User: The target is bacterial small ribosomal subunit protein bS6.

Target sequence: MTKYEGMLIARQDLGQSQVNDIVASLSEAIKKEGGEVVSVDNWGLKNLAYRIKKNRKGYYVVLNISAPANAIFEYERLARLNEDIIRFMTVKVEEFSSKKEEKAAEEQA

Starting nanobody, numbered sequentially along the chain: QVQLVESGGGVVQPGRSLRLSCAASGFTSGIVWMGWYRQAPGKQRELVARIFKIINAINYADSVKGRFTISRDNSKNTMYLQMNSLKPEDTAVYYCAAVADVPELGPEEYWGQGTQVTVSS

Predicted starting complex, target first:
Amino acid sequence: MTKYEGMLIARQDLGQSQVNDIVASLSEAIKKEGGEVVSVDNWGLKNLAYRIKKNRKGYYVVLNISAPANAIFEYERLARLNEDIIRFMTVKVEEFSSKKEEKAAEEQA
Amino acid sequence: QVQLVESGGGVVQPGRSLRLSCAASGFTSGIVWMGWYRQAPGKQRELVARIFKIINAINYADSVKGRFTISRDNSKNTMYLQMNSLKPEDTAVYYCAAVADVPELGPEEYWGQGTQVTVSS
């Protein structure tokens, strides 16, 4: 199985439960194609450094995925069709880098 | 050509500080995130700190929280890792890494060659 890190940003006017449903739906699609979402790092609603599709904020989620390539293709196909997802990106990685803990933010001085 | 070049590694005594630099060049599209990883002998590579540019947020490994600070200088396209209160367990090769959205290739992960940090008496 190949390791992937998936970044997903959902539009600002959703609720966290709707974002969780989006992630669950994508996770099911990955499982159906023989993959697994190993963990999800949910950052919640965050200010964006720049506007994306007229959103100044967005729900930022990182998915750690272990899957065959066809599962990633299906995941990305579904993400592209979902109007609630304003950005997504998937990167093949050697090791997962997410941790399940509160994040700390530091502004550039 | 995309390049990440680390500098600032060395040998120091426990409790001392070091500052690592990562100069990024050749990126024609936006960097999504930049960060530092480390690998100690006989261990897997682990995340130390990462800046997510889109959300202006930082992720630190638990083992370095409160001791290490990641920052960037956008005018020089350089990222820094300030390492205070260094411990022997911080001994590792430190790598700069980045993910950038590359035209026609999509998101690609880039790595520097690494810089050695050794903390010993």

Reply: All structures and outcomes here are computed predictions, untested by experiment.

User: What does P107Q do in the binder's CDR3?

Reply: The modelled interface deteriorates sharply. Pro107 rests against target Met89, whereas the glutamine design cannot be placed reliably on the target. The proline ring may supply both a nonpolar contact and a constraint on the loop's shape. The starting design remains the reference.

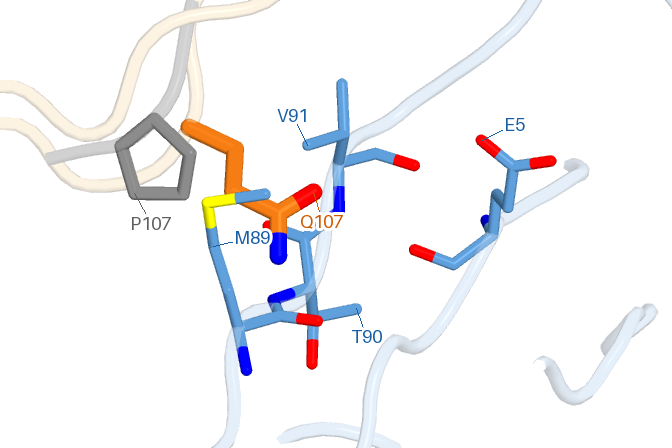
P107Q overlaid on the earlier pose, with the old side chain gray, the new one orange, and target Glu5, Met89, Thr90 and Val91 blue. Dashes in these pictures mark polar contacts in a single prediction; the discussion ignores those that don't recur across predictions.

User: What about E108R, next door?

Reply: The predicted effect is positive, and this design becomes the reference. Glu108 has no stable target contact, and Arg108 only grazes target Val91. Elsewhere, binder Trp33, Pro107 and Glu109 gain contacts with target Glu5, Thr90 and Val93, respectively. The benefit may therefore be indirect, perhaps through how the acidic loop settles after the charge reversal.

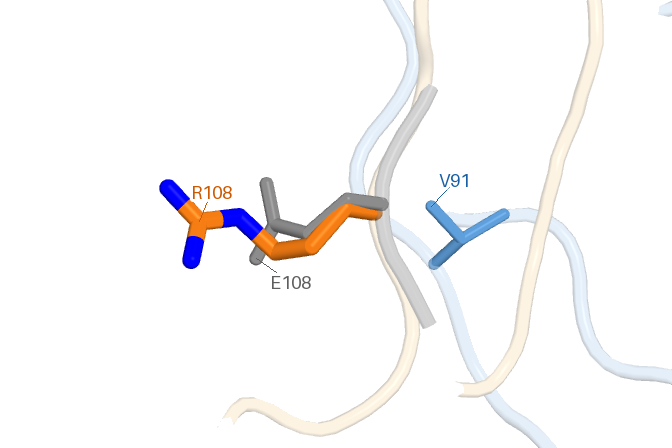
E108R beside target Val91.

User: How does V32Q in CDR1 fare?

Reply: It is predicted to weaken binding greatly. Glutamine touches target Met89 as valine does, but the pose shifts, and binder Trp33 and Glu109 lose their packing against target Glu5 and Val93. A longer, polar side chain probably fits poorly against this methionine.

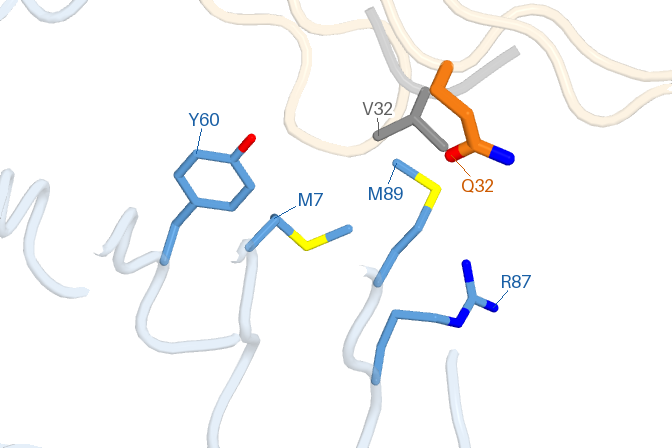
V32Q with target Met7, Tyr60, Arg87 and Met89.

User: And I54R in CDR2?

Reply: The predicted effect is strongly negative. Ile54 lies against target Ile9 and Tyr50, and its backbone hydrogen-bonds to that of target Ala49. With arginine, no dependable binding arrangement emerges. A long, charged group may be hard to accommodate where the backbones come so close.

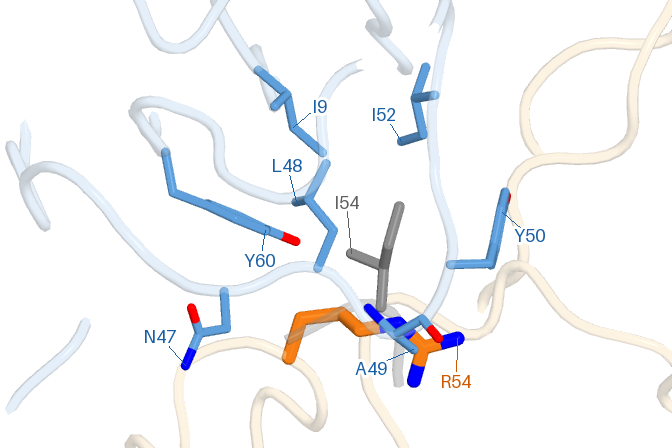
I54R near target Ile9, Ala49, Tyr50 and Tyr60.

User: What happens with I55T?

Reply: The modelled interface deteriorates severely. Binder Ile55 nestles among target Trp43, Lys46 and Tyr60, while threonine leaves the binder's placement uncertain. Being smaller and more polar, it probably covers these aromatic rings less well.

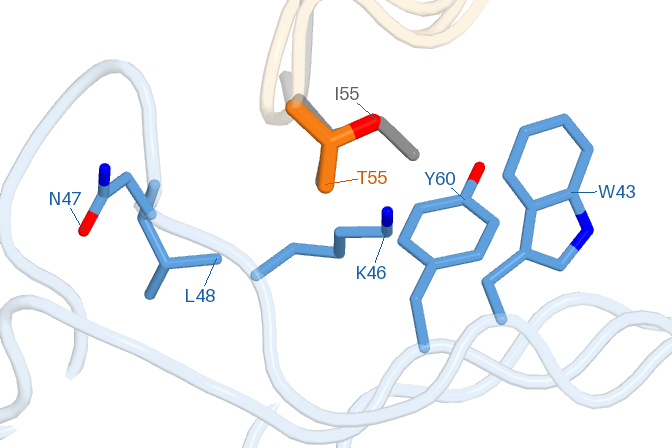
I55T with target Trp43, Lys46 and Tyr60.

User: What does W33F do in CDR1?

Reply: It is predicted to weaken binding substantially. Trp33 touches target Glu5, Met7, Met89 and Val91, and the phenylalanine design finds no convincing pose. An aromatic ring alone seems insufficient: phenylalanine lacks both tryptophan's breadth and its hydrogen-bonding ring NH.

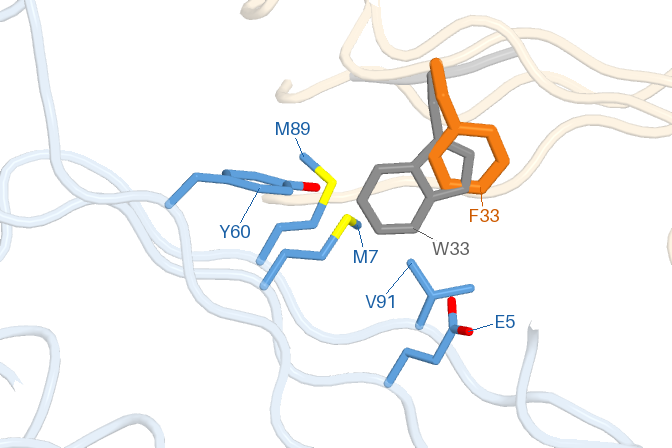
W33F among target Glu5, Met7, Met89 and Val91.

User: How about A57K in CDR2?

Reply: The predicted effect is large and negative. Ala57 only brushes target Trp43, yet with lysine the complex is no longer predicted with confidence. That light contact explains little, though space here may be limited.

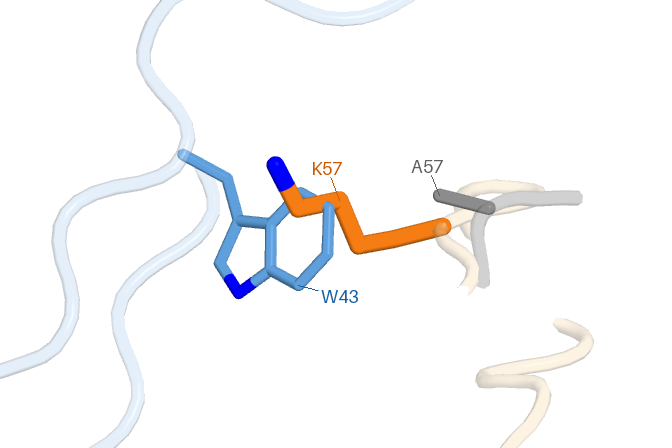
A57K overlaid on the earlier pose beside target Trp43.

User: And A57Y at the same position?

Reply: Again the modelled interface deteriorates sharply. Alanine's light touch on target Trp43 gives way to an uncertain pose. Since a charged chain and an aromatic ring both fare badly, size is the likeliest shared problem. Ala57 stays.

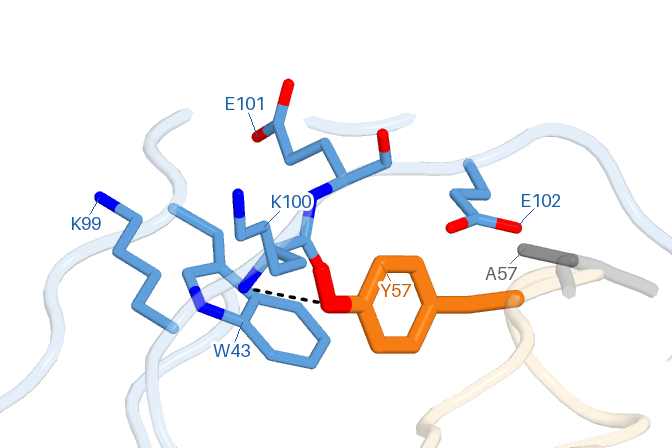
A57Y with target Trp43, Lys99, Lys100, Glu101 and Glu102.

User: What comes of E109L in CDR3?

Reply: The modelled interface improves, so the reference now carries E108R/E109L. Both side chains contact target Val93, but leucine offers it a nonpolar partner and removes a negative charge near target Glu94. That may outweigh the packing lost between binder Trp33 and target Glu5 and Met89, and between binder Pro107 and target Val91.

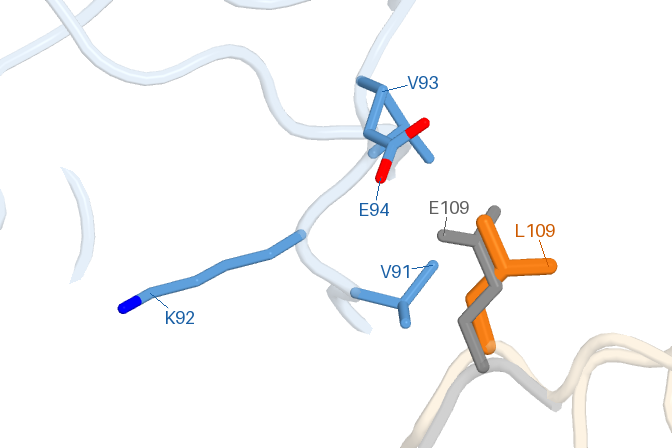
E109L alongside target Val91, Lys92, Val93 and Glu94.

User: How does I55T behave on this new reference?

Reply: It is still predicted to weaken binding greatly. Isoleucine holds the same contacts with target Trp43, Lys46 and Tyr60, and threonine again yields no reliable placement. The gain in CDR3 does not compensate.

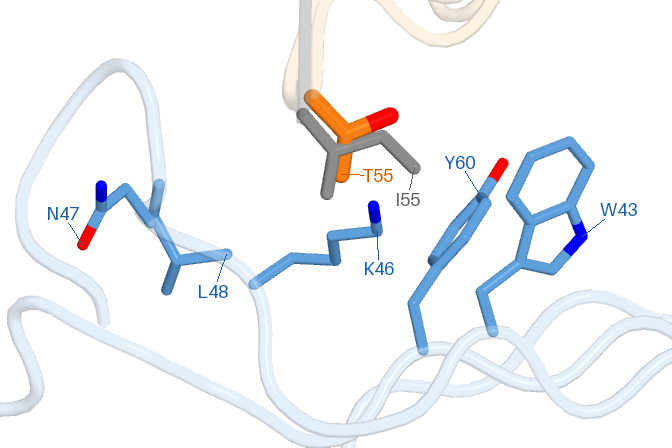
I55T in the Leu109 background, near target Trp43, Lys46 and Tyr60.

User: What about P107M?

Reply: The predicted effect is strongly negative. Methionine keeps proline's contact with target Met89 and adds target Phe88, while binder Ile54 reaches target Ile52. However, the pose shifts. Binder Trp33 loses its hydrogen bond to target Glu5, framework Arg45 its salt bridge to target Glu94, and binder Phe52 its contact with target Val62. The extra local packing apparently comes at the expense of the wider fit.

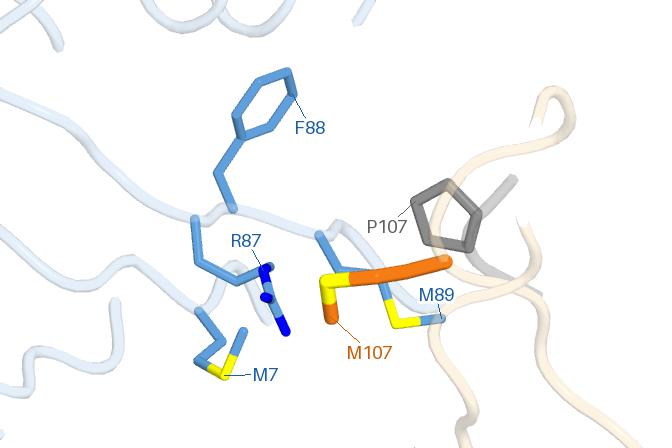
P107M with the old binder overlaid on the new pose, near target Met7, Arg87, Phe88 and Met89.

User: What does I54V change?

Reply: The predicted effect is about neutral, and the reference keeps Ile54. Valine preserves the backbone hydrogen bond to target Ala49 but gives up the packing against target Ile9 and Tyr50. Target Ser97 also switches its hydrogen bond from binder Arg50 to binder Tyr37. Together with I54R, this suggests that a modest nonpolar residue allowing the backbone pairing is enough.

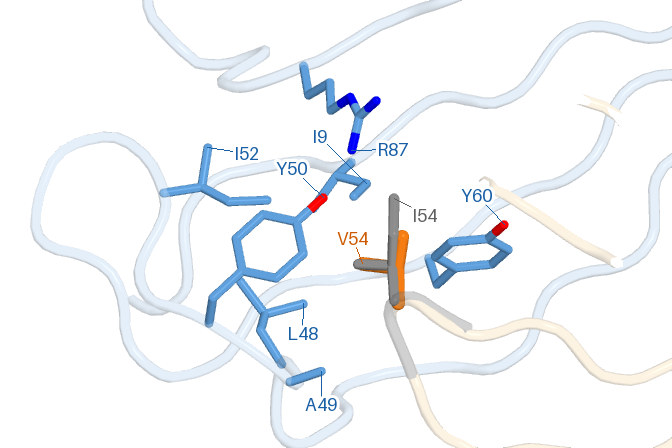
I54V near target Ile9, Ala49 and Tyr50.

User: And F52Y in CDR2?

Reply: This substitution is predicted to strengthen binding, and it joins the reference. Tyrosine retains phenylalanine's contacts with target Trp43, Tyr60 and Val62. Binder Ile54 gains a contact with target Tyr60, while binder Arg50 loses its hydrogen bond to target Ser97. The added hydroxyl has no evident hydrogen-bond partner on the target, so subtly better seating of the loop is only a possible explanation.

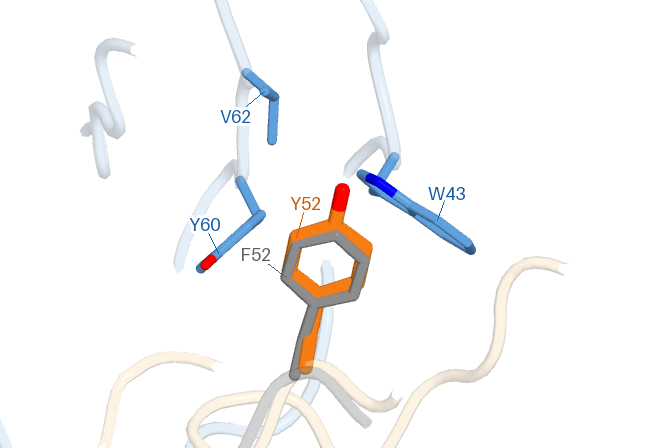
F52Y with target Trp43, Tyr60 and Val62.

User: How does R50A fare in the same loop?

Reply: The modelled interface deteriorates. Arg50 forms a salt bridge with target Glu5, whereas alanine makes no lasting contact. Binder Trp33 also loses its hydrogen bond to that glutamate, and binder Tyr52 and Ile54 lose touch with target Val62 and Tyr60, respectively. The charge pair seems to help organize its surroundings.

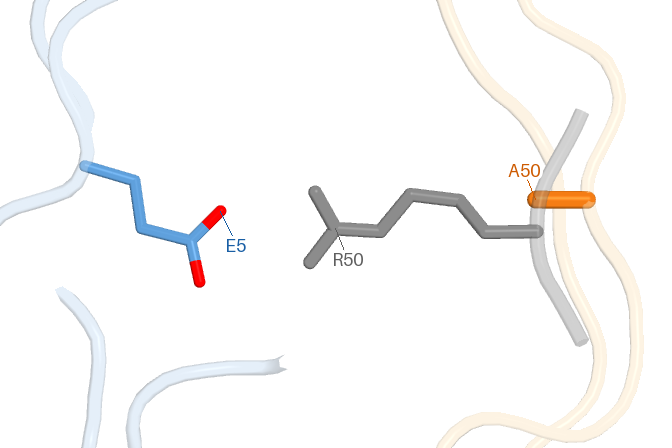
R50A beside target Glu5.

User: What about N56G, also in CDR2?

Reply: The modelled interface is essentially unchanged. Neither asparagine nor glycine engages the target consistently, which probably explains the tolerance between two sensitive neighbors. The reference retains Asn56.

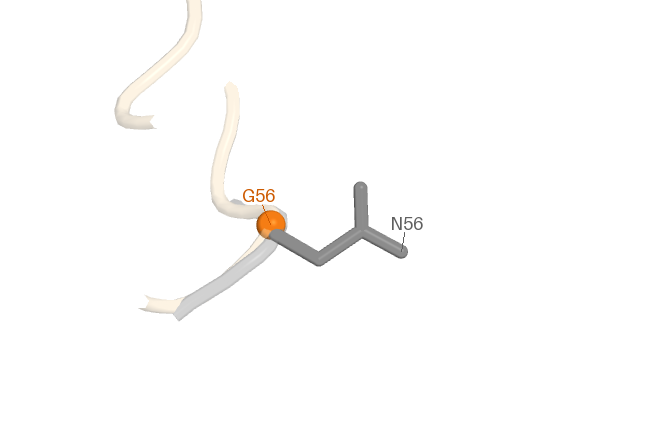
N56G, with no target residue close enough to be drawn.

User: What does I55V do?

Reply: It is predicted to weaken binding greatly. Valine still reaches target Lys46 and Tyr60 but loses Trp43. The pose shifts, and binder Tyr52, Ile54 and Asn59 lose contacts with target Val62, Tyr60 and Trp43, respectively. Valine is nonpolar, so polarity alone cannot explain the results at this position. Both valine and threonine are shorter than isoleucine, suggesting that reach matters.

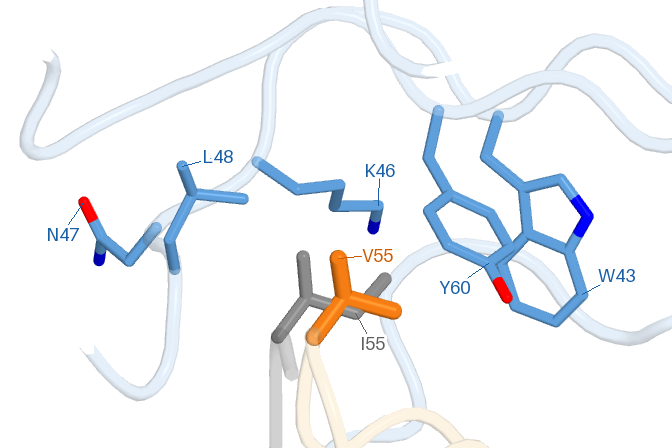
I55V among target Trp43, Lys46 and Tyr60.

User: And R50F?

Reply: The modelled interface deteriorates severely. Arginine's salt bridge to target Glu5 disappears, and phenylalanine meets target Met7 in a different pose. As with alanine, losing the charge probably hurts, and the bulky ring may additionally favor another arrangement. Arg50 stays.

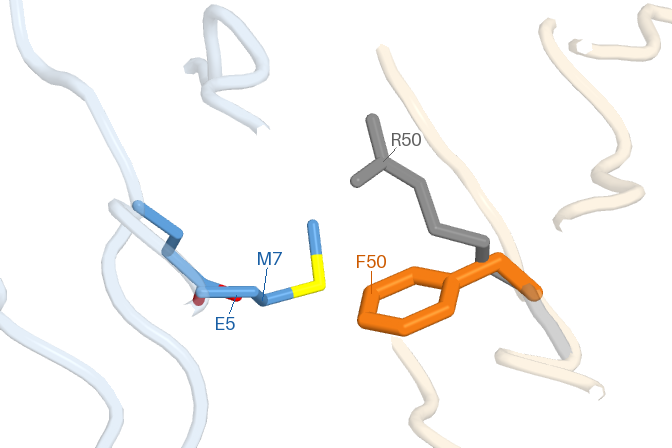
R50F with the old binder overlaid on the new pose, near target Glu5 and Met7.

User: How does P107M behave with Tyr52 in the binder?

Reply: The predicted effect is negative, though less so than before. Proline contacts target Met89, Thr90 and Val91. Methionine loses Thr90, and the salt bridge from binder Asp101 to target Arg87 also breaks. As with glutamine, a flexible chain seems unable to replace the compact ring, so Pro107 stays.

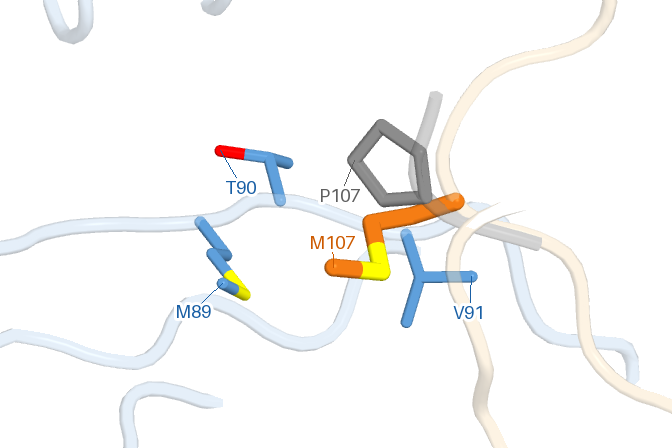
P107M alongside target Met89, Thr90 and Val91.

User: Which design is best overall?

Reply: It is F52Y/E108R/E109L. Its modelled interface improves greatly over the starting design and is predicted with confidence.

Final sequence: QVQLVESGGGVVQPGRSLRLSCAASGFTSGIVWMGWYRQAPGKQRELVARIYKIINAINYADSVKGRFTISRDNSKNTMYLQMNSLKPEDTAVYYCAAVADVPELGPRLYWGQGTQVTVSS

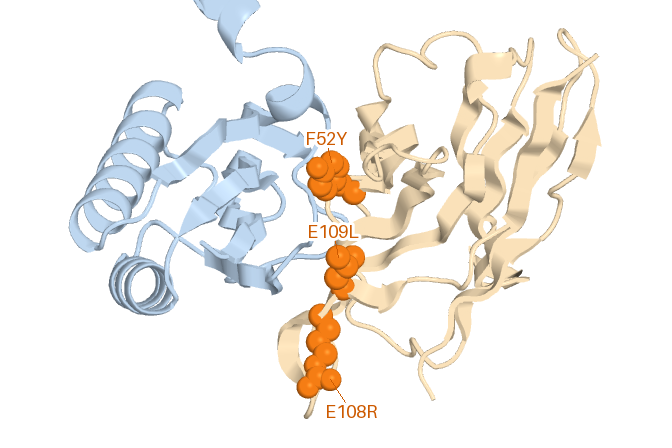
The whole final complex, with the target pale blue, the binder pale orange and the side chains that differ from the start as orange spheres.

User: What does this target want from a binder?

Reply: The predictions favor closely fitted packing on two patches. Around target Trp43, Tyr60 and Val62, CDR2 does best with tyrosine at 52, the full length of isoleucine at 55 and a small alanine at 57. Binder position 54 accepts isoleucine or valine, with its backbone paired to target Ala49. Along target Met7, Met89, Val91 and Val93, the binder presents nonpolar Val32, Val99, Pro107 and Leu109, with leucine preferred over glutamate at 109. Arginine is favored over glutamate at 108 despite little direct contact.

Polar contacts complete the fit. Target Glu5 takes a salt bridge from binder Arg50 and a hydrogen bond from binder Trp33, and the predictions favor keeping both. Binder Arg45 and Asp101 pair with target Glu94 and Arg87, though no substitution tests them directly.

In the binder, the predictions argue against shortening Ile55, shrinking Trp33, enlarging Ala57, removing the charge at 50, placing long polar or charged side chains at 32 or 54, and exchanging Pro107 for a flexible residue.